# Side-chain replacements in a minibinder against a ComN-like regulator

The target is a ComN-like post-transcriptional regulator from Bacillaceae.

Target sequence: MTAHPYERWHSTLYPFLVSKMEELQLLGYPEATTAEVWSYLLHKKWKKPKEDVFLHQLVQDVMSVSVSGYMTFLTVEAYKAPAFDLKGLT

Starting binder sequence: MRFFAADRPELVRQFGELIAYFSDEVDQEVLDLAVLFFAHFLEYASRSGMDPGEAERAALSKFDEDEREVIEELMEEFRRAVERRRR

Backbone model:
């Protein structure tokens, strides 16, 4: 559970993540990061990873990330985040 | 090289469109080789001011002779497709 099966592709896919991040920034989200794009892919688009996937299909998945899908995901994750969870600290 | 767009975001977008365009016509393993080549190219092109020609040669050096032949053939098909679309 600690590692997604596609984690091994991060370095190969990284230039495509950068490109998607830059696209999102140009479309009005200057704080977009590759980490957030990657998180969206792992938790939403690749929630059920396939064993027989081709790398070019993963690239298509990265390139298909939409502004609306990305923003919806971040909004939901921000709402779930324990922003006021201080039990570990206090 | 010159069939790719001038800036990196547009270059990557154009590459993705070409992969999709050929996805039903080219072996899946060949498309994966092209993706690996392009990822290496992008990595090298981002390093230390390496020009696009140097980056291409460096990326191709990661592949054996048979793989390079396949990659070069597909890149030529990509170039022809771009010319038909008049970027």
């Amino acid at each position: 559970m600690t590692a997604h099966p596609y984690e091994r592709w991060h370095s190969t896919l990284y230039p495509f993540l950068v490109s998607k991040m830059e696209e999102l920034q140009l479309l009005g989200y200057p704080e977009a990061t590759t980490a957030e794009v990657w998180s969206y892919l792992l938790h939403k688009k690749w929630k059920k990873p396939k064993e027989d996937v081709f790398l070019h299909q993963l690239v298509q998945d990265v390139m298909s990330v939409s502004v609306s899908g990305y923003m919806t995901f971040l909004t939901v994750e921000a709402y779930k985040a324990p922003a006021f969870d201080l039990k570990g600290l206090t | 090289m010159r069939f790719f767009a001038a800036d990196r975001p547009e270059l990557v977008r154009q590459f993705g469109e070409l992969i999709a365009y050929f996805s039903d016509e080219v072996d899946q393993e060949v498309l994966d080789l092209a993706v690996l080549f392009f990822a290496h190219f992008l990595e090298y092109a981002s390093r230390s001011g390496m020009d696009p020609g140097e980056a291409e040669r460096a990326a191709l050096s990661k592949f054996d002779e048979d793989e390079r032949e396949v990659i070069e053939e597909l890149m030529e098909e990509f170039r022809r497709a771009v010319e038909r679309r008049r970027r």

All structures and binding effects described here are computed predictions, not experimental findings.

## Trial 1. D32->V

The prediction for D32->V is that binding falls sharply. In the starting design, D32 on the binder's second helix rests against target F54 and L55 and hydrogen bonds to the backbone of L55 and H56. Valine has no side-chain oxygen to accept such bonds, which may explain why no reliable complex emerges. The starting design remains the running best.

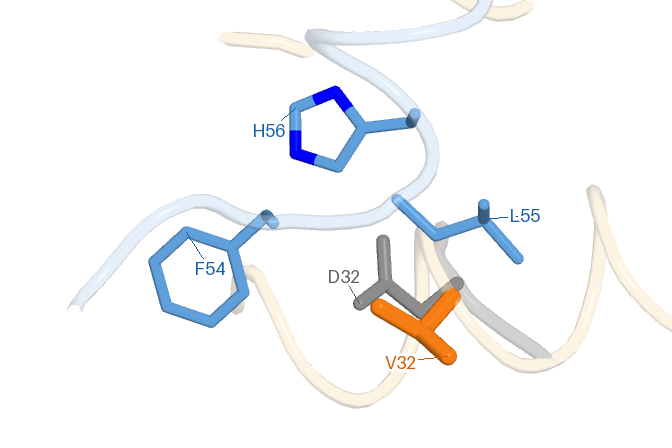
D32->V laid onto the earlier design's pose beside target F54, L55 and H56, with the old side chain gray, the new one orange and target residues blue. Throughout, dashed lines are the polar contacts of just the one model drawn; the text follows the consensus of the predictions, so the two can differ.

## Trial 2. D32->F

Against the running best, D32->F is predicted to make a much poorer binder. Its placement on the target is again uncertain. An aromatic ring might seem a natural partner for target F54, but it adds bulk and cannot reproduce the aspartate's hydrogen bonds.

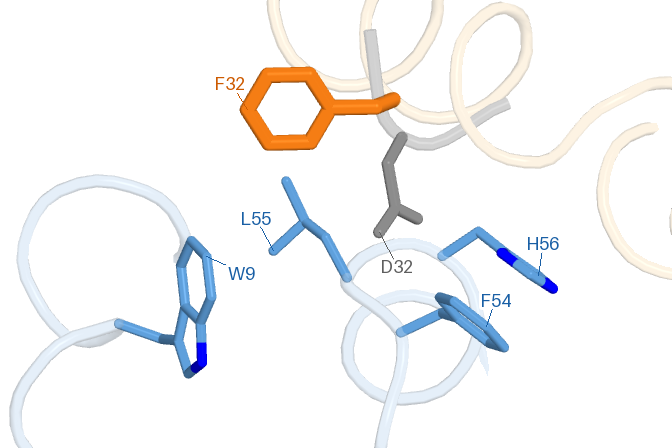
D32->F with target W9, F54, L55 and H56.

## Trial 3. I19->N

I19->N is of interest because it impairs predicted binding. I19, on the binder's first helix, lies against target H56. Asparagine keeps that contact and adds a hydrogen bond to the H56 backbone, while binder L42 gains target F16 and binder A39 loses target T12. The new bond may not repay the cost of burying an amide in place of a hydrocarbon, and I19 stays.

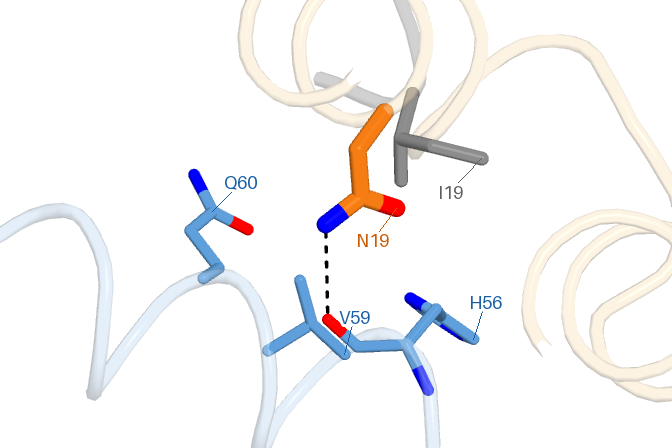
I19->N with target H56, V59 and Q60.

## Trial 4. D32->L

For this binder, D32->L severely hinders predicted binding, leaving no dependable pose. Leucine resembles aspartate in shape but is nonpolar, so the result suggests that filling the space beside target L55 and H56 is not enough without bonds to their backbone.

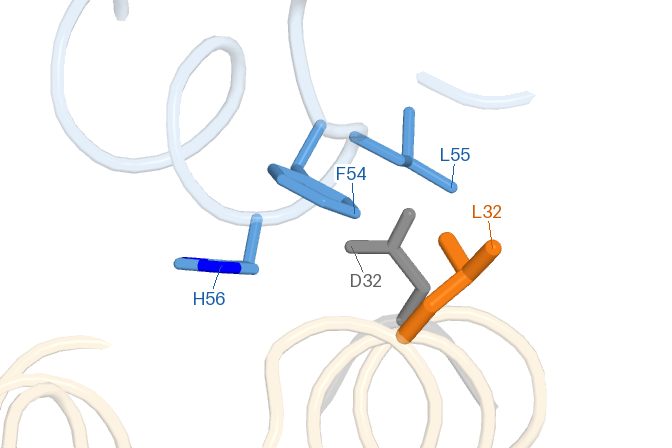
D32->L laid onto the earlier design's pose beside target F54, L55 and H56.

## Trial 5. L31->S

With L31->S, computed binding is far down. L31, on the binder's second helix, leans on target H56, whereas the serine variant cannot be placed with confidence. A short, polar side chain probably leaves the histidine less well covered, and it may also destabilize the helix that carries binder D32.

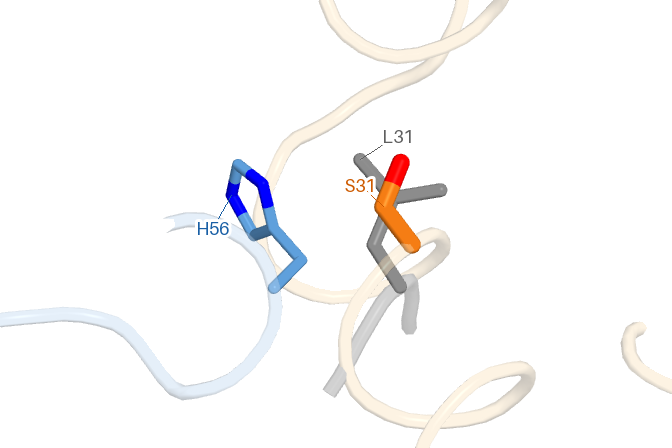
L31->S with target H56.

## Trial 6. D32->E

Compared with the running best, D32->E is expected to bind much more weakly. No trustworthy complex is obtained, although the charge is preserved. Glutamate's extra methylene presumably carries the carboxylate out of position for the backbone of target L55 and H56. Together with the nonpolar variants, this suggests that the site needs both the chemistry and the length of aspartate, which is retained.

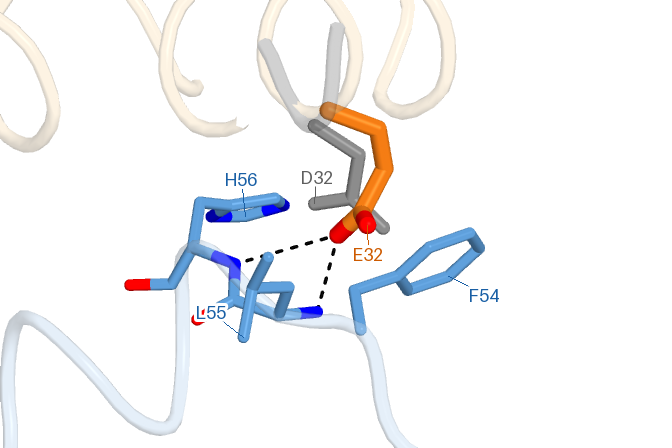
D32->E with target F54, L55 and H56.

## Trial 7. G16->K

G16->K merits attention because it weakens modelled binding. G16, on the binder's first helix, hydrogen bonds through its backbone to target Q60. Lysine loses that bond and reaches target M63 instead.

Elsewhere, binder R8 gains a contact with target S19 and a salt bridge to E22, and binder F15 meets target V59. However, binder V12 loses target F16, and binder A39 loses target T12. The long side chain seems to disturb a close fit, and it is not kept.

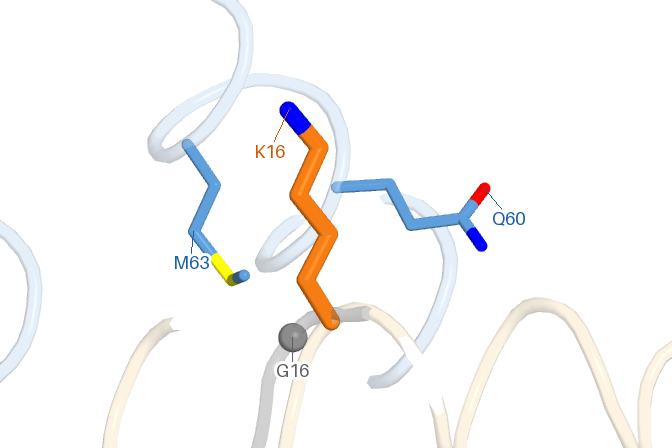
G16->K with target Q60 and M63.

## Trial 8. G16->Q

In this binder, G16->Q hinders predicted binding. Like lysine, glutamine trades the backbone bond to target Q60 for contact with M63, and binder V12 loses target F16. Binder R8 pairs with target E22, binder I19 reaches target Q60, and binder L42 reaches target F16, but these gains do not compensate. Since glutamine is neutral, size is a likelier shared cause than charge.

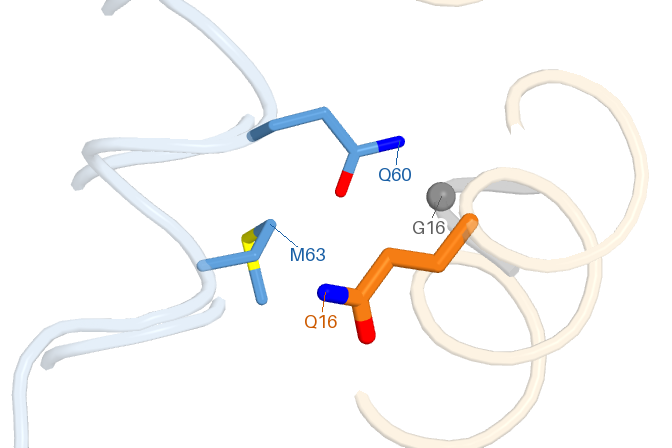
G16->Q with target Q60 and M63.

## Trial 9. L31->I

The forecast for L31->I is that binding goes down. Isoleucine still touches target H56, and binder R8 gains a salt bridge to target E22, so the contacts do not explain the decline. Branching next to the backbone may suit the helix less well than leucine does. L31 stays.

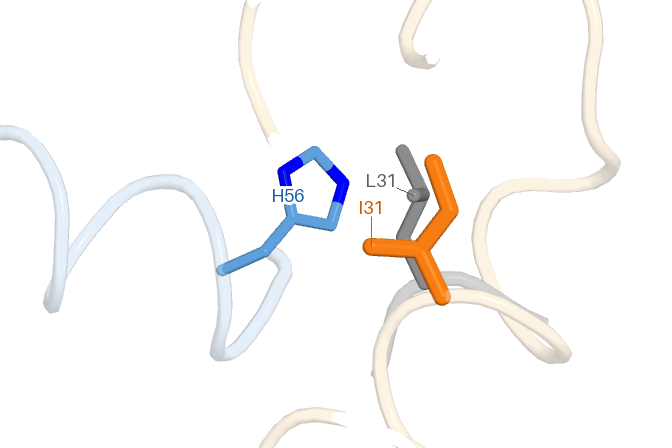
L31->I with target H56.

## Trial 10. G16->H

Relative to the running best, G16->H is predicted to give a poorer binder. Histidine lies against target Q60 and M63, and binder L42 gains target F16, but the backbone bond to Q60 disappears. Its loss is common to lysine, glutamine and histidine, which suggests that large side chains keep the binder's helix from approaching closely.

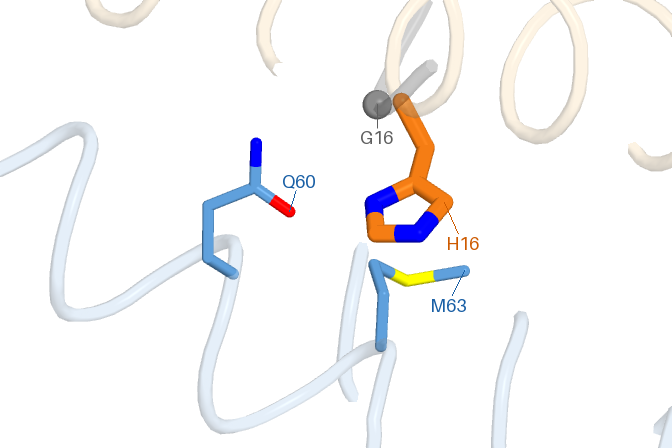
G16->H with target Q60 and M63.

## Trial 11. P9->S + V12->L + I19->A

P9->S + V12->L + I19->A is notable because it greatly impairs predicted binding, with no credible pose remaining. All three positions lie on the binder's first helix. Beforehand, P9 only grazes target S19 and E22, V12 nestles against F16, S19 and M63, and I19 meets H56. Leucine could crowd its site and alanine could leave a gap, but the effects cannot be separated. None is carried forward.

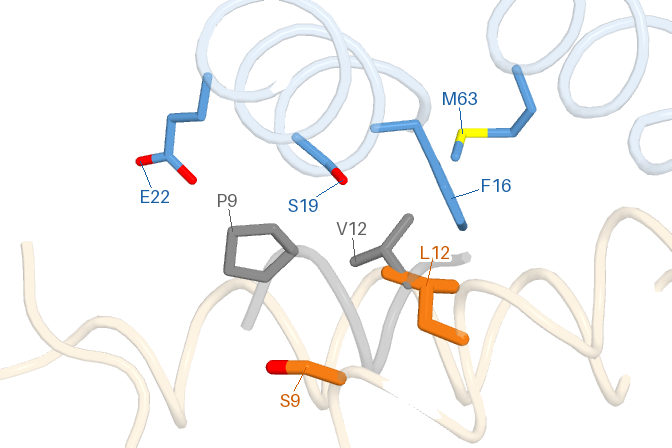
V12->L and P9->S with target F16, S19, E22 and M63.

## Trial 12. F15->R

For this design, F15->R is strongly detrimental to computed binding. F15, on the binder's first helix, contacts target F16, while the arginine variant has no well-defined binding position. Putting a charge beside a nonpolar ring is a plausible cause, although disruption of the binder's own packing could contribute.

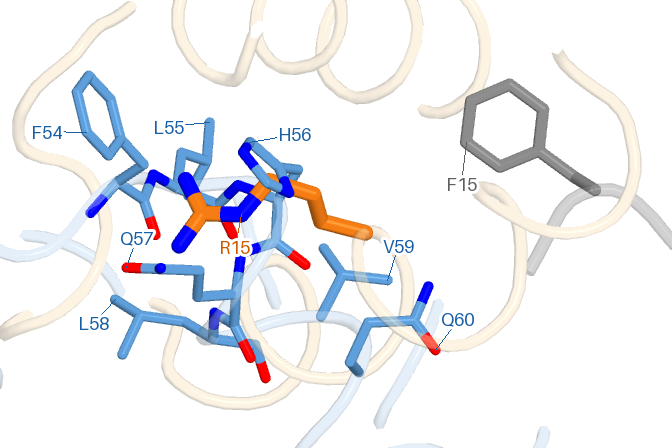
F15->R laid onto the earlier design's pose beside target F54 through Q60.

## Trial 13. G16->A

The prediction for G16->A is that binding goes up. Unlike the larger residues tried here, alanine preserves the backbone hydrogen bond to target Q60. No new contact accounts for the gain, but alanine favors a helix more than glycine does, and its methyl group appears small enough to fit. This variant becomes the running best.

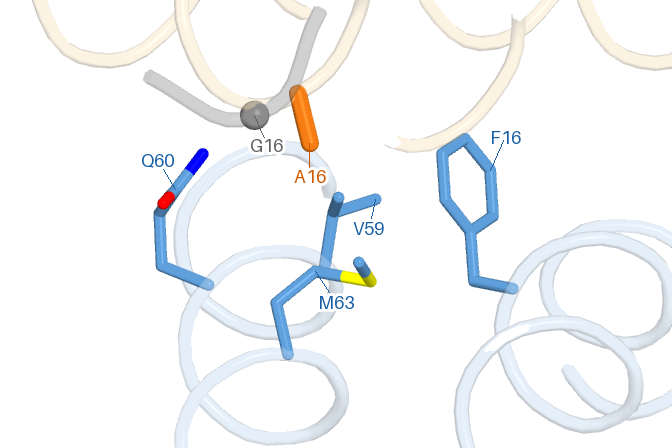
G16->A with target F16, V59, Q60 and M63.

## Trial 14. P9->R

Against the running best, which now carries A16, P9->R is predicted to make a better binder. Proline only brushes target S19 and E22, whereas arginine extends along both and reaches L26. Its long side chain probably adds useful surface, and its charge may suit the nearby glutamate, although no salt bridge is seen. R9 joins A16 in the running best.

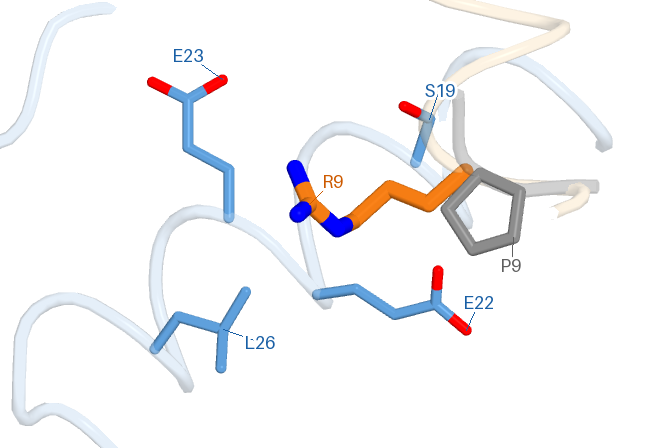
P9->R with target S19, E22, E23 and L26.

## Trial 15. I19->L

I19->L is informative because it leaves predicted binding about where it was. Leucine contacts target V59 where isoleucine contacts H56, apparently an even exchange. Set beside the asparagine result, this suggests that nonpolar character matters more here than exact shape. The running best keeps I19.

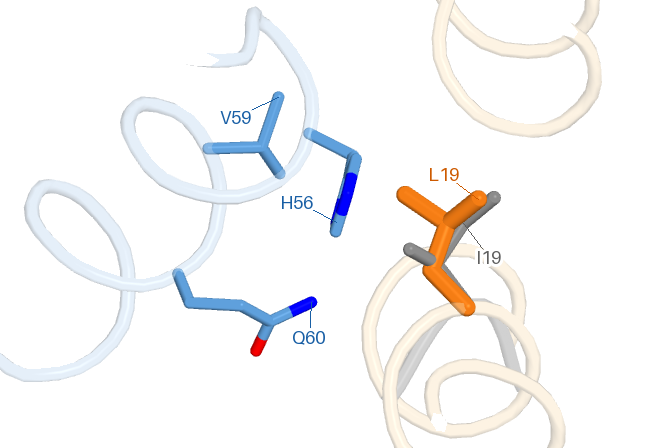
I19->L with target H56, V59 and Q60.

## Trial 16. V12->Q

In this binder, V12->Q drastically hinders modelled binding. In the running best, V12 sits against target F16 and S19, but with glutamine the complex is no longer confidently predicted. A longer side chain ending in an amide probably fits poorly against the phenyl ring and is costly to bury. The replacement is dropped.

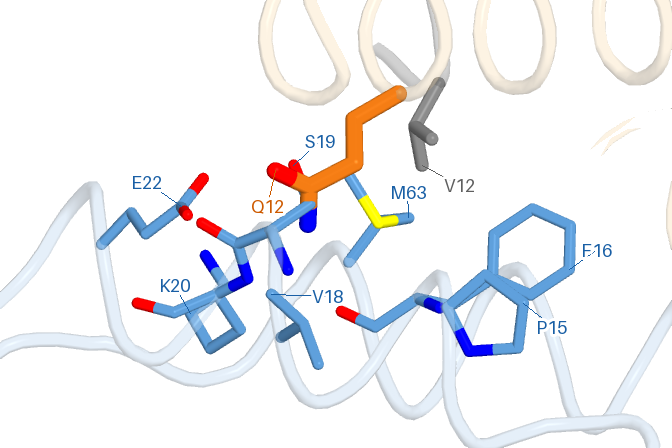
V12->Q laid onto the earlier design's pose near target P15, F16, S19 and M63.

## Trial 17. V12->I + A39->V + A81->V

With V12->I + A39->V + A81->V, computed binding is up. Binder I12 keeps valine's contacts with target F16 and S19 and extends to P15 and M63. On the second helix, binder V39 keeps alanine's contact with target T12 and adds F16. Position 81, on the binder's fourth helix, has no lasting target contact before or after.

Fuller nonpolar packing around target F16 is a reasonable explanation, but no single replacement can be credited. All three enter the running best.

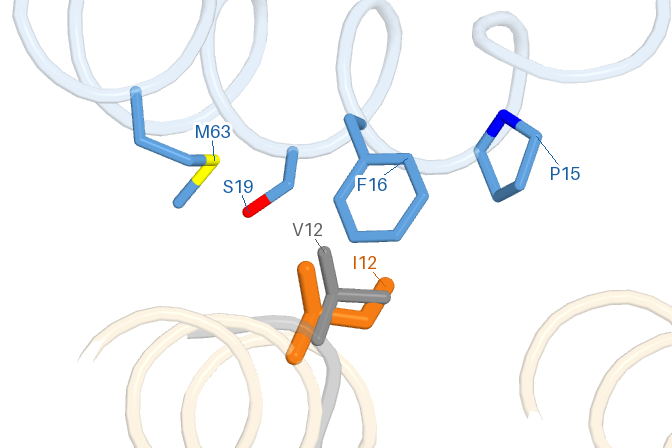
V12->I with target P15, F16, S19 and M63.

## Trial 18. R9->K + I19->A + F38->S

Compared with the running best, R9->K + I19->A + F38->S is expected to bind far more weakly. By this stage binder R9 only skims target S19, E22, E23 and L26, and lysine makes no persistent contact. Binder A19 scarcely reaches target H56 and Q60, while S38, on the second helix, gives up phenylalanine's contact with target F16. Binder V35 also loses target F16 and V59.

The nonpolar center of the interface seems to be hollowed out, though each replacement's share is unknown. The set is not kept.

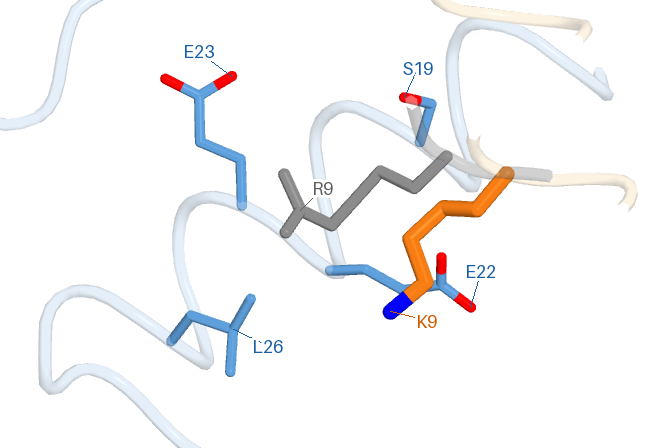
R9->K with target S19, E22, E23 and L26.

## Trial 19. V35->Y

V35->Y deserves a look because it severely impairs predicted binding. V35, on the binder's second helix, lies among target F16, L55, H56 and V59, and tyrosine touches the same residues. However, the hydrogen bonds from binder A16 to target Q60 and from binder Q28 to target H56 both vanish. The large ring probably wedges the surfaces apart, and V35 is retained.

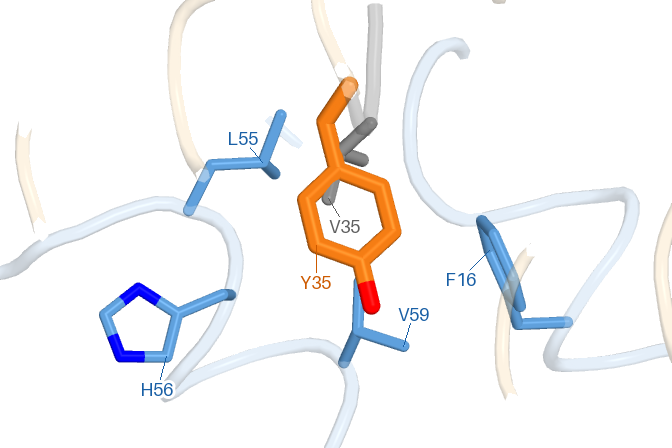
V35->Y with target F16, L55, H56 and V59.

## The resulting design

The best design overall comes from trial 17 and carries P9->R + V12->I + G16->A + A39->V + A81->V. It has a confidently modelled interface and is predicted to bind far better than the starting design.

Final binder sequence: MRFFAADRRELIRQFAELIAYFSDEVDQEVLDLAVLFFVHFLEYASRSGMDPGEAERAALSKFDEDEREVIEELMEEFRRVVERRRR

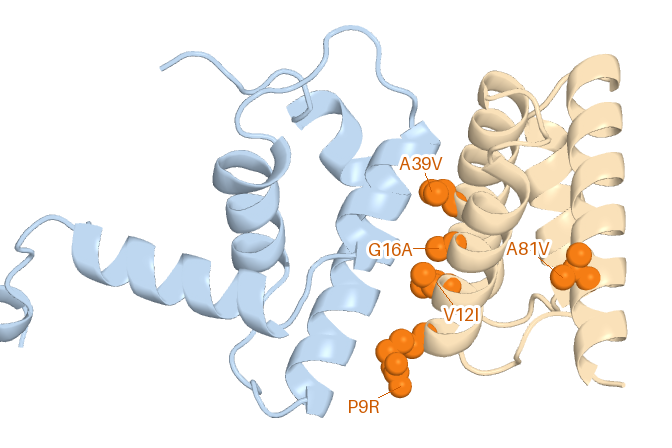
The whole final complex, with the target pale blue, the binder pale orange and the side chains that differ from the start as orange spheres.

## What the target wants from a binder

The predictions favor a closely fitted nonpolar surface around target F16, supplied by binder I12, V35, F38 and V39. Binder L36 and L42 extend it to target L55 and P15. Modest enlargement at binder positions 12 and 39 is favored as part of a combination, whereas glutamine at 12, arginine in place of F15 and tyrosine at 35 are best avoided.

Around target F54, L55 and H56, the predictions favor aspartate at binder position 32, bonded to the target backbone. Neither glutamate nor the nonpolar residues tried can stand in for it. Nearby, binder Q28 hydrogen bonds to target H56 and binder E29 touches target F54, though neither is varied. Leucine is preferred at binder position 31, and isoleucine or leucine at 19.

Binder position 16 is predicted to do best with alanine, which preserves the backbone bond to target Q60. At the rim, arginine is favored over proline at binder position 9, although its contacts end up light. Overall, the predictions favor side chains that fill the available space while preserving the existing hydrogen bonds, and disfavor bulk that gains contacts at their expense.